Designing a minibinder for a bacterial cyclic nucleotide-binding protein

A tyrosine on a short loop was the landmark of this site on a bacterial cyclic nucleotide-binding domain-containing protein. Beside it ran a helix rich in small and hydrophobic residues, with charged side chains around the margins. All structures here were modeled, and every verdict on binding was a prediction from those models, not a measurement.

Target sequence: MANTIDTATKIDLLRKQACFAKFNDEEMQVLAGLLREKDYRKGDVIVREGDRVDSVFLIISGEADVRTAKNKDFPEQTESVAALSRGQSIGLNETGFYSLSGVRTATVLAKTDMLLLRLSVAAFHGFALAYTHVSDVMRGYSKLY

Starting binder, 66 residues: MKINFKTDEEIDEELDKIAEKYKKKLSPEELDVVEIFKKRFKKMRKQRISEEEYKKLLERFKEFLN

The binder met the target with its second and third helices. Each mutant carried two swaps, made in the best design so far and judged against it. Swapped residues always belong to the binder, and target residues are labeled as such.

Mutant 1. V33→S and E63→K replaced a helix 2 valine lying against target A123 and G126, and a helix 3 glutamate resting on target L129. The pair's effect on binding: probable impairment, and a large one. S33 hydrogen-bonded to the backbone of target A123, while K63 only grazed the leucine. A polar bond may have been poor compensation for lost hydrophobic packing.

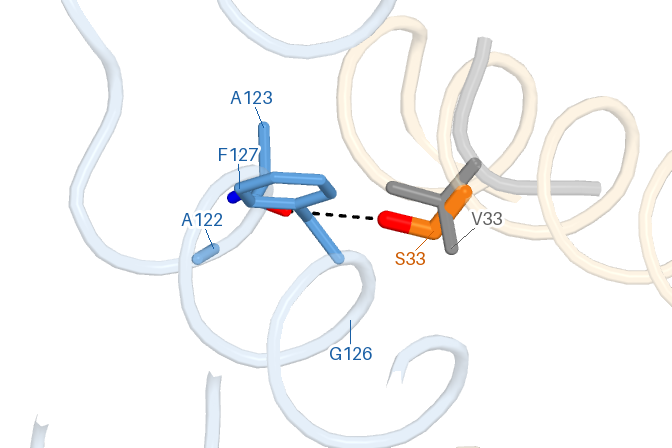
V33→S beside target A123 and G126, with the old side chain gray, the new one orange and target residues blue. These views use one predicted model apiece and draw its polar contacts as dashes; the text goes by what most predictions agree on, which may be fewer bonds.

Mutant 2. D32→Y and F37→L both fell in helix 2, where D32 had brushed target L34 and R36, and F37 had packed against target L129 and A130. The mutant showed a large loss of predicted affinity. It could not be placed reliably on the target, so its contacts offered no explanation.

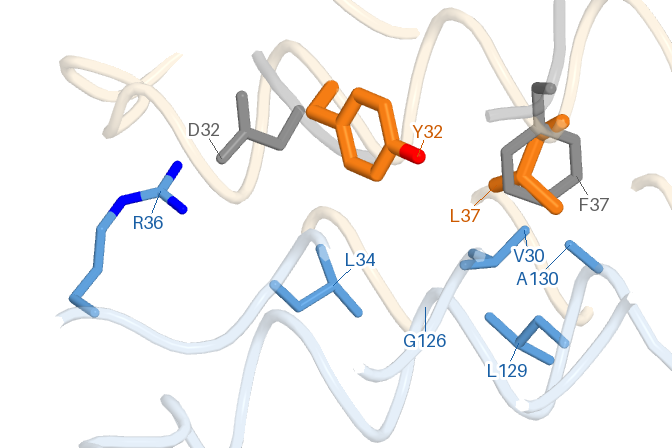
D32→Y and F37→L near target L34, R36, L129 and A130.

Mutant 3. R40→M and K43→A removed two positive charges from helix 2. R40 had hydrogen-bonded to the backbone of target A130 and leaned on Y131, while K43 had formed a salt bridge with target E26. Engineered into the best design so far, the swaps were predicted to loosen binding. M40 merely rested on target A130, A43 made no lasting contact, and binder I36 left the tyrosine. Losing both polar links probably outweighed small packing gains elsewhere.

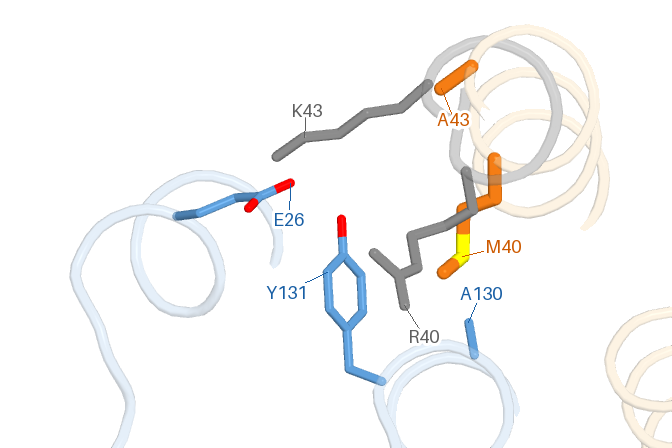
R40→M and K43→A with target E26, A130 and Y131.

Mutant 4. F37→L and R40→Q changed neighbors on successive helical turns, which between them had covered target L129, A130 and Y131. The mutant's predicted affinity decreased sharply. No trustworthy pose emerged. Leucine at 37 had now appeared in two such mutants, casting suspicion on the loss of the ring without proving it responsible.

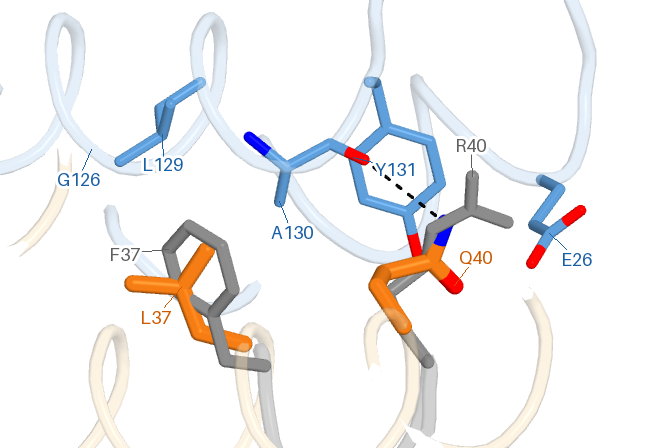
F37→L and R40→Q near target L129, A130 and Y131.

Mutant 5. D32→W enlarged a residue that had skimmed target L34 and R36, and I36→M replaced a helix 2 isoleucine nestled among target V30, L34 and Y131. According to the structural model, the swaps decreased binding. W32 lay against target R36, and M36 reached target F127 and A130 but gave up L34. Flexible methionine may have fitted less snugly than branched isoleucine, despite its wider reach.

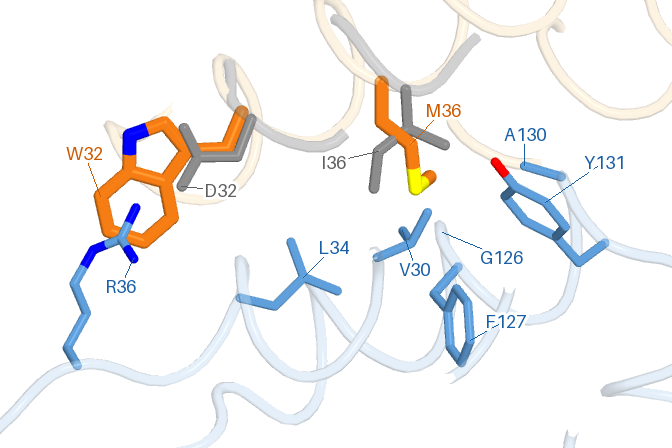
D32→W and I36→M among target V30, L34, R36, F127 and Y131.

Mutant 6. R40→T shortened the residue that had reached target A130 and Y131, and F64→L removed a helix 3 ring lying over target G126. The effect on binding: probable severe impairment. The model found no dependable arrangement. Glycine leaves room for a flat ring to approach a helix, and leucine may have filled that space poorly, though threonine's short reach could equally have mattered.

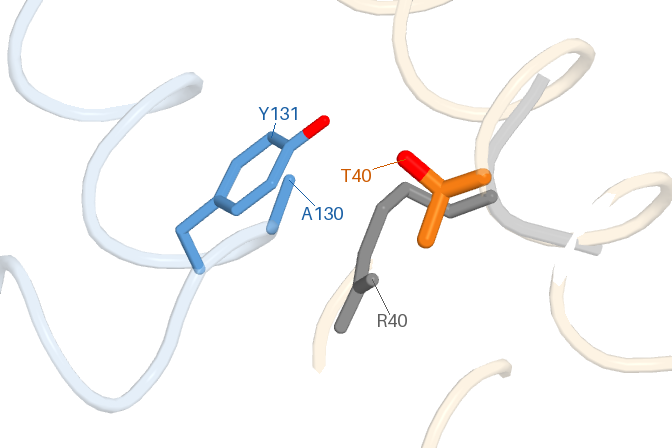
R40→T near target A130 and Y131, with the mutant laid onto the earlier design's pose.

Mutant 7. F37→Y added a hydroxyl to the ring on target L129 and A130, while R40→M replaced the hydrogen-bond donor to the A130 backbone. The result was a loss of predicted affinity. Y37 bonded to the backbone of target G126 and A130 but left L129. As in mutant 3, M40 touched only target A130 and binder I36 lost the tyrosine, suggesting that methionine supported that corner poorly.

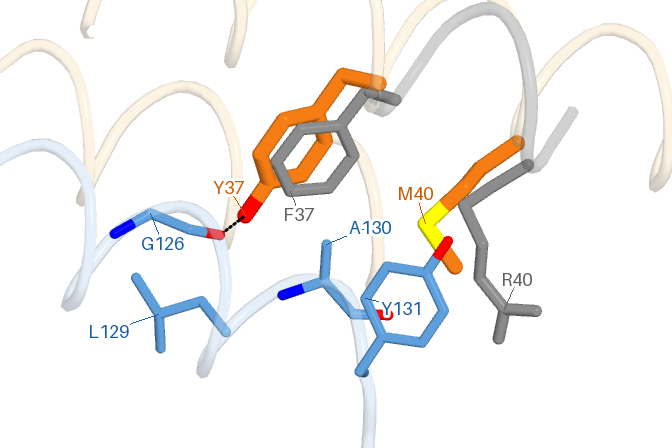
F37→Y and R40→M with target G126, L129, A130 and Y131.

Mutant 8. R40→K and R60→W replaced two arginines that had hydrogen-bonded to the target backbone, R40 at A130 and R60, from helix 3, at L129. Introduced together, they were predicted to loosen binding greatly. K40 still touched target Y131 and W60 settled on target T132, but both backbone bonds vanished, as did the contact made by binder E63. Packing alone apparently could not replace those anchors.

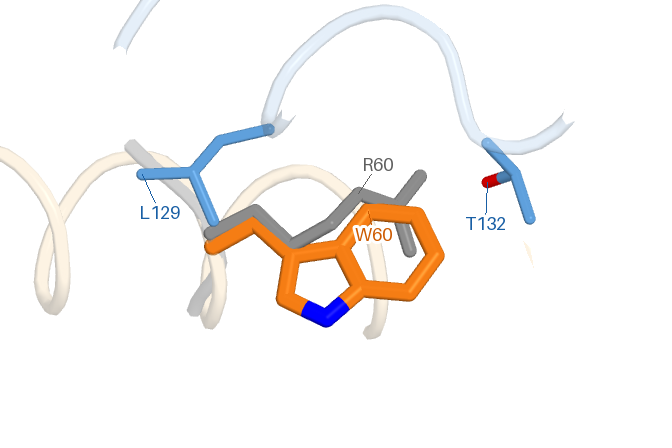
R60→W beside target L129 and T132.

Mutant 9. F37→H put a smaller, polar ring where phenylalanine had met target L129 and A130, and R40→K again replaced the arginine at target A130 and Y131. Predicted affinity fell steeply. H37 kept the packing partners and bonded to the backbone of target G126, but K40 again made no backbone bond. That omission, or the cost of burying a polar ring, may have been responsible.

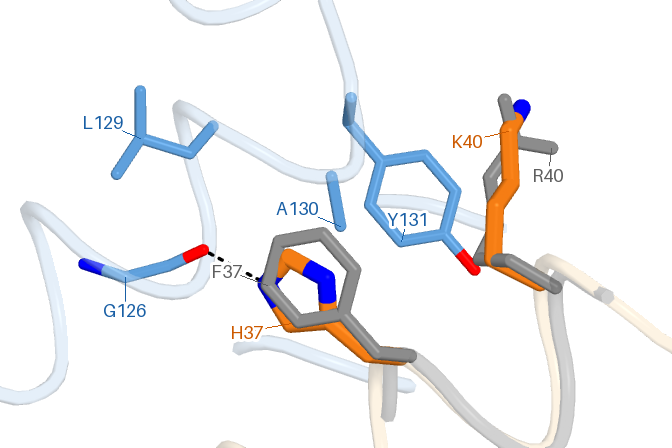
F37→H and R40→K with target G126, L129, A130 and Y131.

Mutant 10. F37→A and F64→T removed the rings that had covered target L129 and A130, and target G126, respectively. According to the model, binding decreased greatly. No reliable complex formed. With so little side chain on the target's glycine and alanine, the binder probably had to supply the bulk itself.

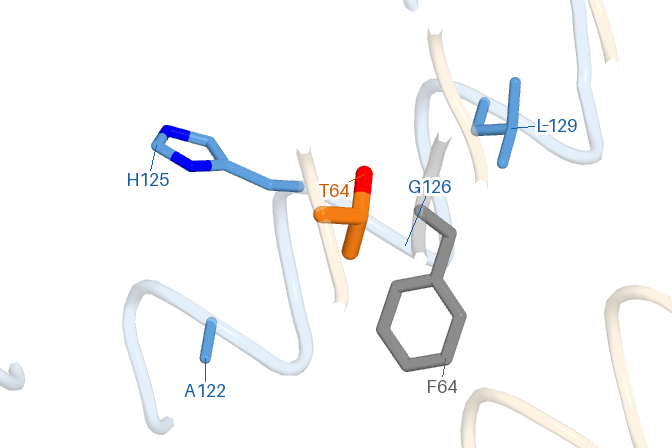
F64→T near target A122, H125, G126 and L129.

Mutant 11. V33→R replaced the valine against target A123 and G126, and R60→Q replaced the arginine bonded to the backbone of target L129. The effect on binding: probable heavy impairment. The pose was too uncertain to interpret, although a long, charged side chain seemed ill suited to the close, nonpolar space at 33.

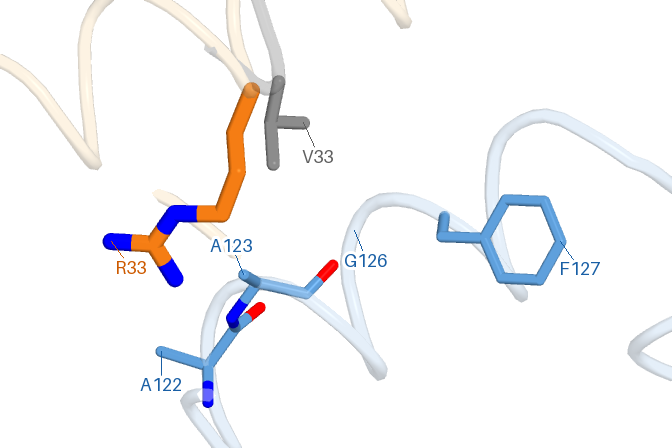
V33→R near target A122, A123, G126 and F127.

Mutant 12. K43→M neutralized the partner of target E26, and E63→D shortened the residue on target L129. This mutant lost predicted affinity. M43 scarcely reached the glutamate and D63 had no stable contact, though binder R60 picked up target T132. Together with mutant 3, this suggested that the salt bridge was worth keeping.

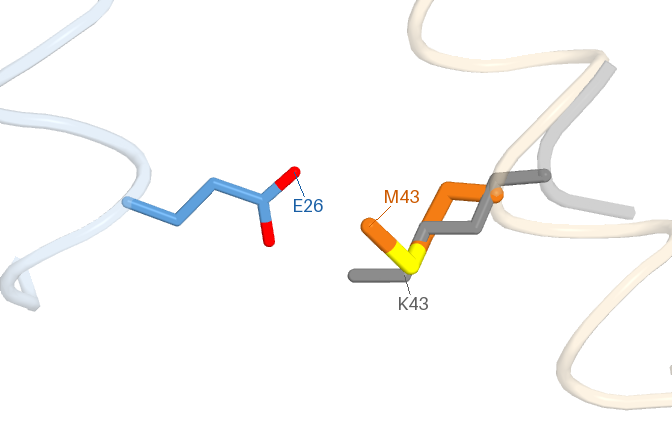
K43→M beside target E26.

Mutant 13. K24→G, in a loop, and K42→R, in helix 2, changed lysines that had no lasting contact with the target. Built into the best design so far, they were predicted to leave binding about the same. Neither new residue engaged the target, which probably explained the indifference. The starting design remained the reference.

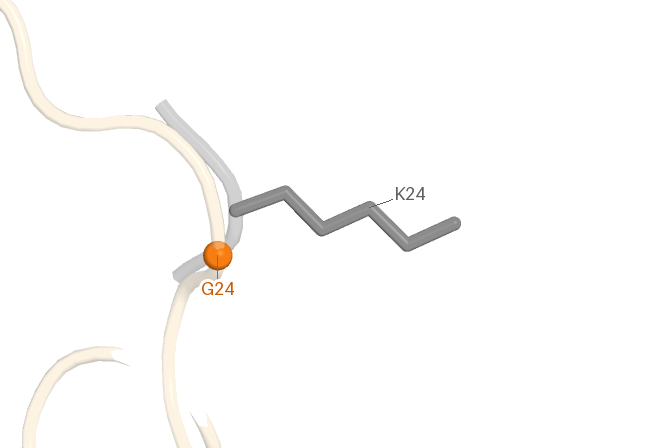
K24→G, with no target residue close enough to be drawn.

Mutant 14. E29→D shortened a helix 2 acid that had paired with target R118 and touched S120, while R40→Q replaced the arginine at target A130 and Y131. The mutant's predicted affinity increased, and both swaps were carried forward. D29 kept its partners and added a salt bridge to target R36. Q40 preserved the backbone bond, packed on both target residues and also hydrogen-bonded to the tyrosine. Either swap could have helped, and glutamine's tolerance here pointed further toward F37→L as the trouble in mutant 4.

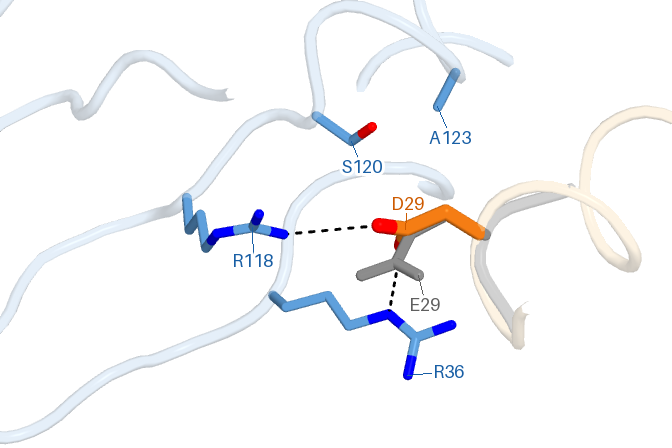
E29→D among target R36, R118, S120 and A123.

Mutant 15. P28→Q and E30→V altered helix 2, where the proline had just grazed target R36 and the glutamate had made no persistent contact. According to the structural model, binding increased, so both swaps were kept. Neither new residue held onto the target. Binder I36 gained target F127, while binder D29 lost its bridge to target R118. The contacts did not clearly explain the gain, though the helix may have settled differently.

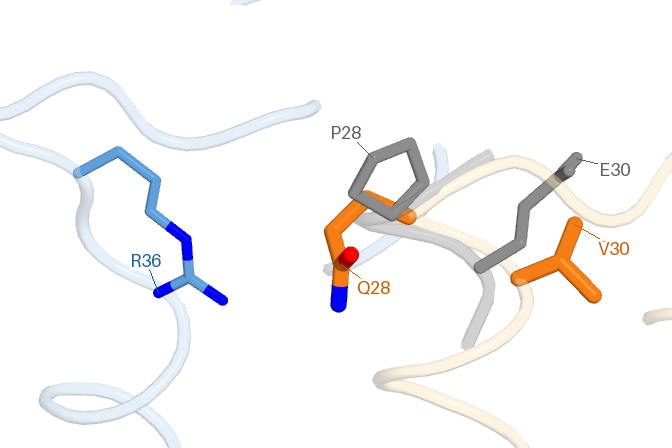
P28→Q and E30→V near target R36.

Mutant 16. M44→L changed a helix 2 residue without steady target contact, and F64→W enlarged the ring over target G126. The effect on binding: probable improvement, making this the best design so far. L44 stayed off the target, but W64 spread across target A122, H125, G126 and L129 and hydrogen-bonded to the A122 backbone. Binder F37 gained the glycine, while binder E63 lost the leucine. The broad indole seemed the likelier contributor, although it was not tested alone.

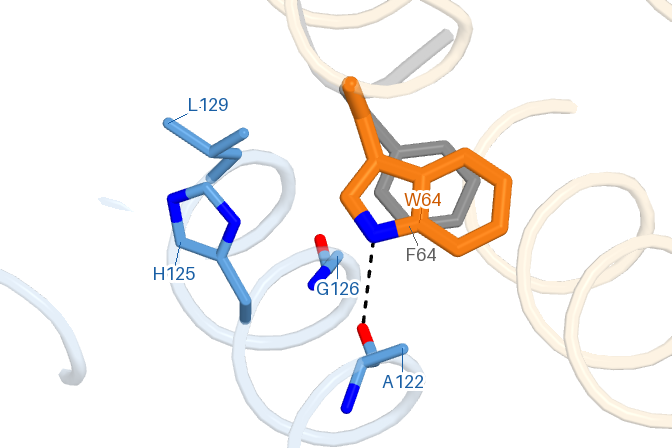
F64→W against target A122, H125, G126 and L129.

Mutant 17. F37→V and Q40→T put short, branched side chains in place of the ring on target G126, L129 and A130 and the amide bonded to target A130 and Y131. A large loss of predicted affinity followed. The binder had no convincing pose, perhaps because neither replacement could span the gap to the target.

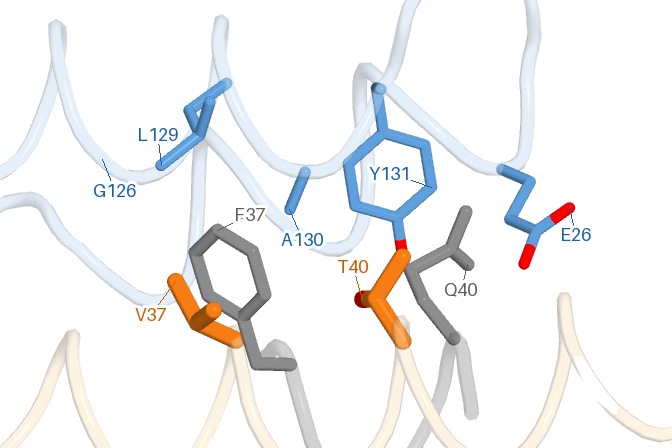
F37→V and Q40→T near target G126, L129, A130 and Y131.

Mutant 18. F37→W enlarged one ring on target G126 and L129, and W64→Y shrank the other, which had also covered target A122 and H125. Engineered into the best design so far, the swaps were predicted to loosen binding markedly. Both new rings hydrogen-bonded to the target backbone, but Y64 no longer packed on A122 or H125. Binder D32 and I36 each lost a contact, while D29 regained some. Ring shape apparently mattered more than aromatic character alone.

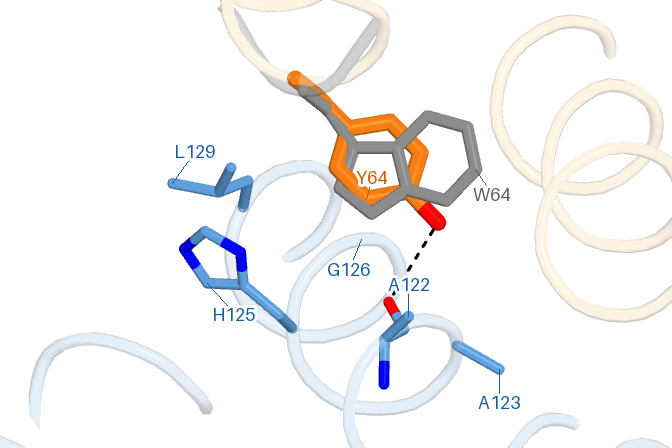
W64→Y with target A122, H125, G126 and L129.

Mutant 19. Q40→I replaced the amide bonded to target A130 and Y131, and R60→M replaced the arginine that by now simply rested on target L129. Predicted affinity dropped greatly. No pose was credible enough to show why, but isoleucine's side chain could not have made either of glutamine's hydrogen bonds.

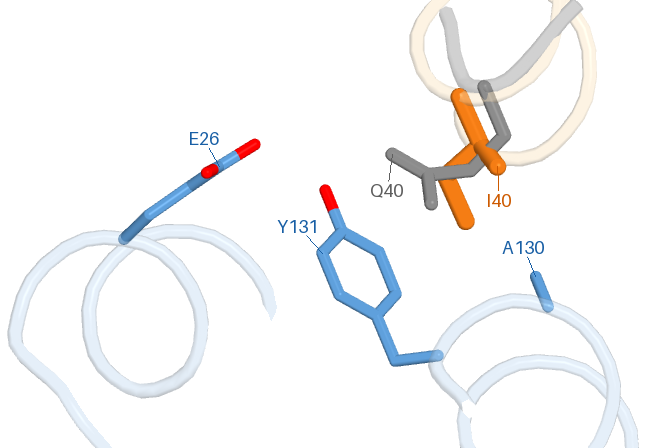
Q40→I near target E26, A130 and Y131, with the mutant laid onto the earlier design's pose.

The best design overall was mutant 16, which carried P28→Q, E29→D, E30→V, R40→Q, M44→L and F64→W. Its modeled interface was confident, and its predicted binding was far better than that of the start.

Final sequence: MKINFKTDEEIDEELDKIAEKYKKKLSQDVLDVVEIFKKQFKKLRKQRISEEEYKKLLERFKEWLN

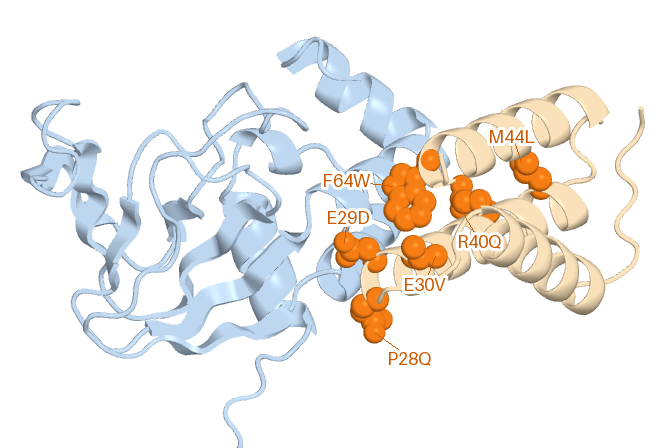
The final complex, with the target pale blue, the binder pale orange and side chains that differ from the start as orange spheres.

Because swaps came in pairs, the preferences of single positions remained inferences. The predictions favored a hydrophobic core on the target helix from A122 to A130: compact valine at binder position 33, phenylalanine at 37 and broad tryptophan at 64. Isoleucine at 36 extended this core to target V30, L34, F127 and Y131. At 40, they favored a side chain that hydrogen-bonded to the target A130 backbone, as arginine and glutamine did, with glutamine also bonding to Y131.

Around the rim, the predictions favored lysine at 43 opposite target E26, arginine at 60 against target L129, and aspartates at 29 and 32, which in the final model hydrogen-bonded to target S120 and paired with target R36, respectively. They argued against polar residues at 33, smaller side chains at 64, nonpolar residues, threonine or lysine at 40, and loss of the charge at 43. Above all, they favored leaving F37 alone, since every mutant that replaced it, even with another ring, was predicted to bind less well.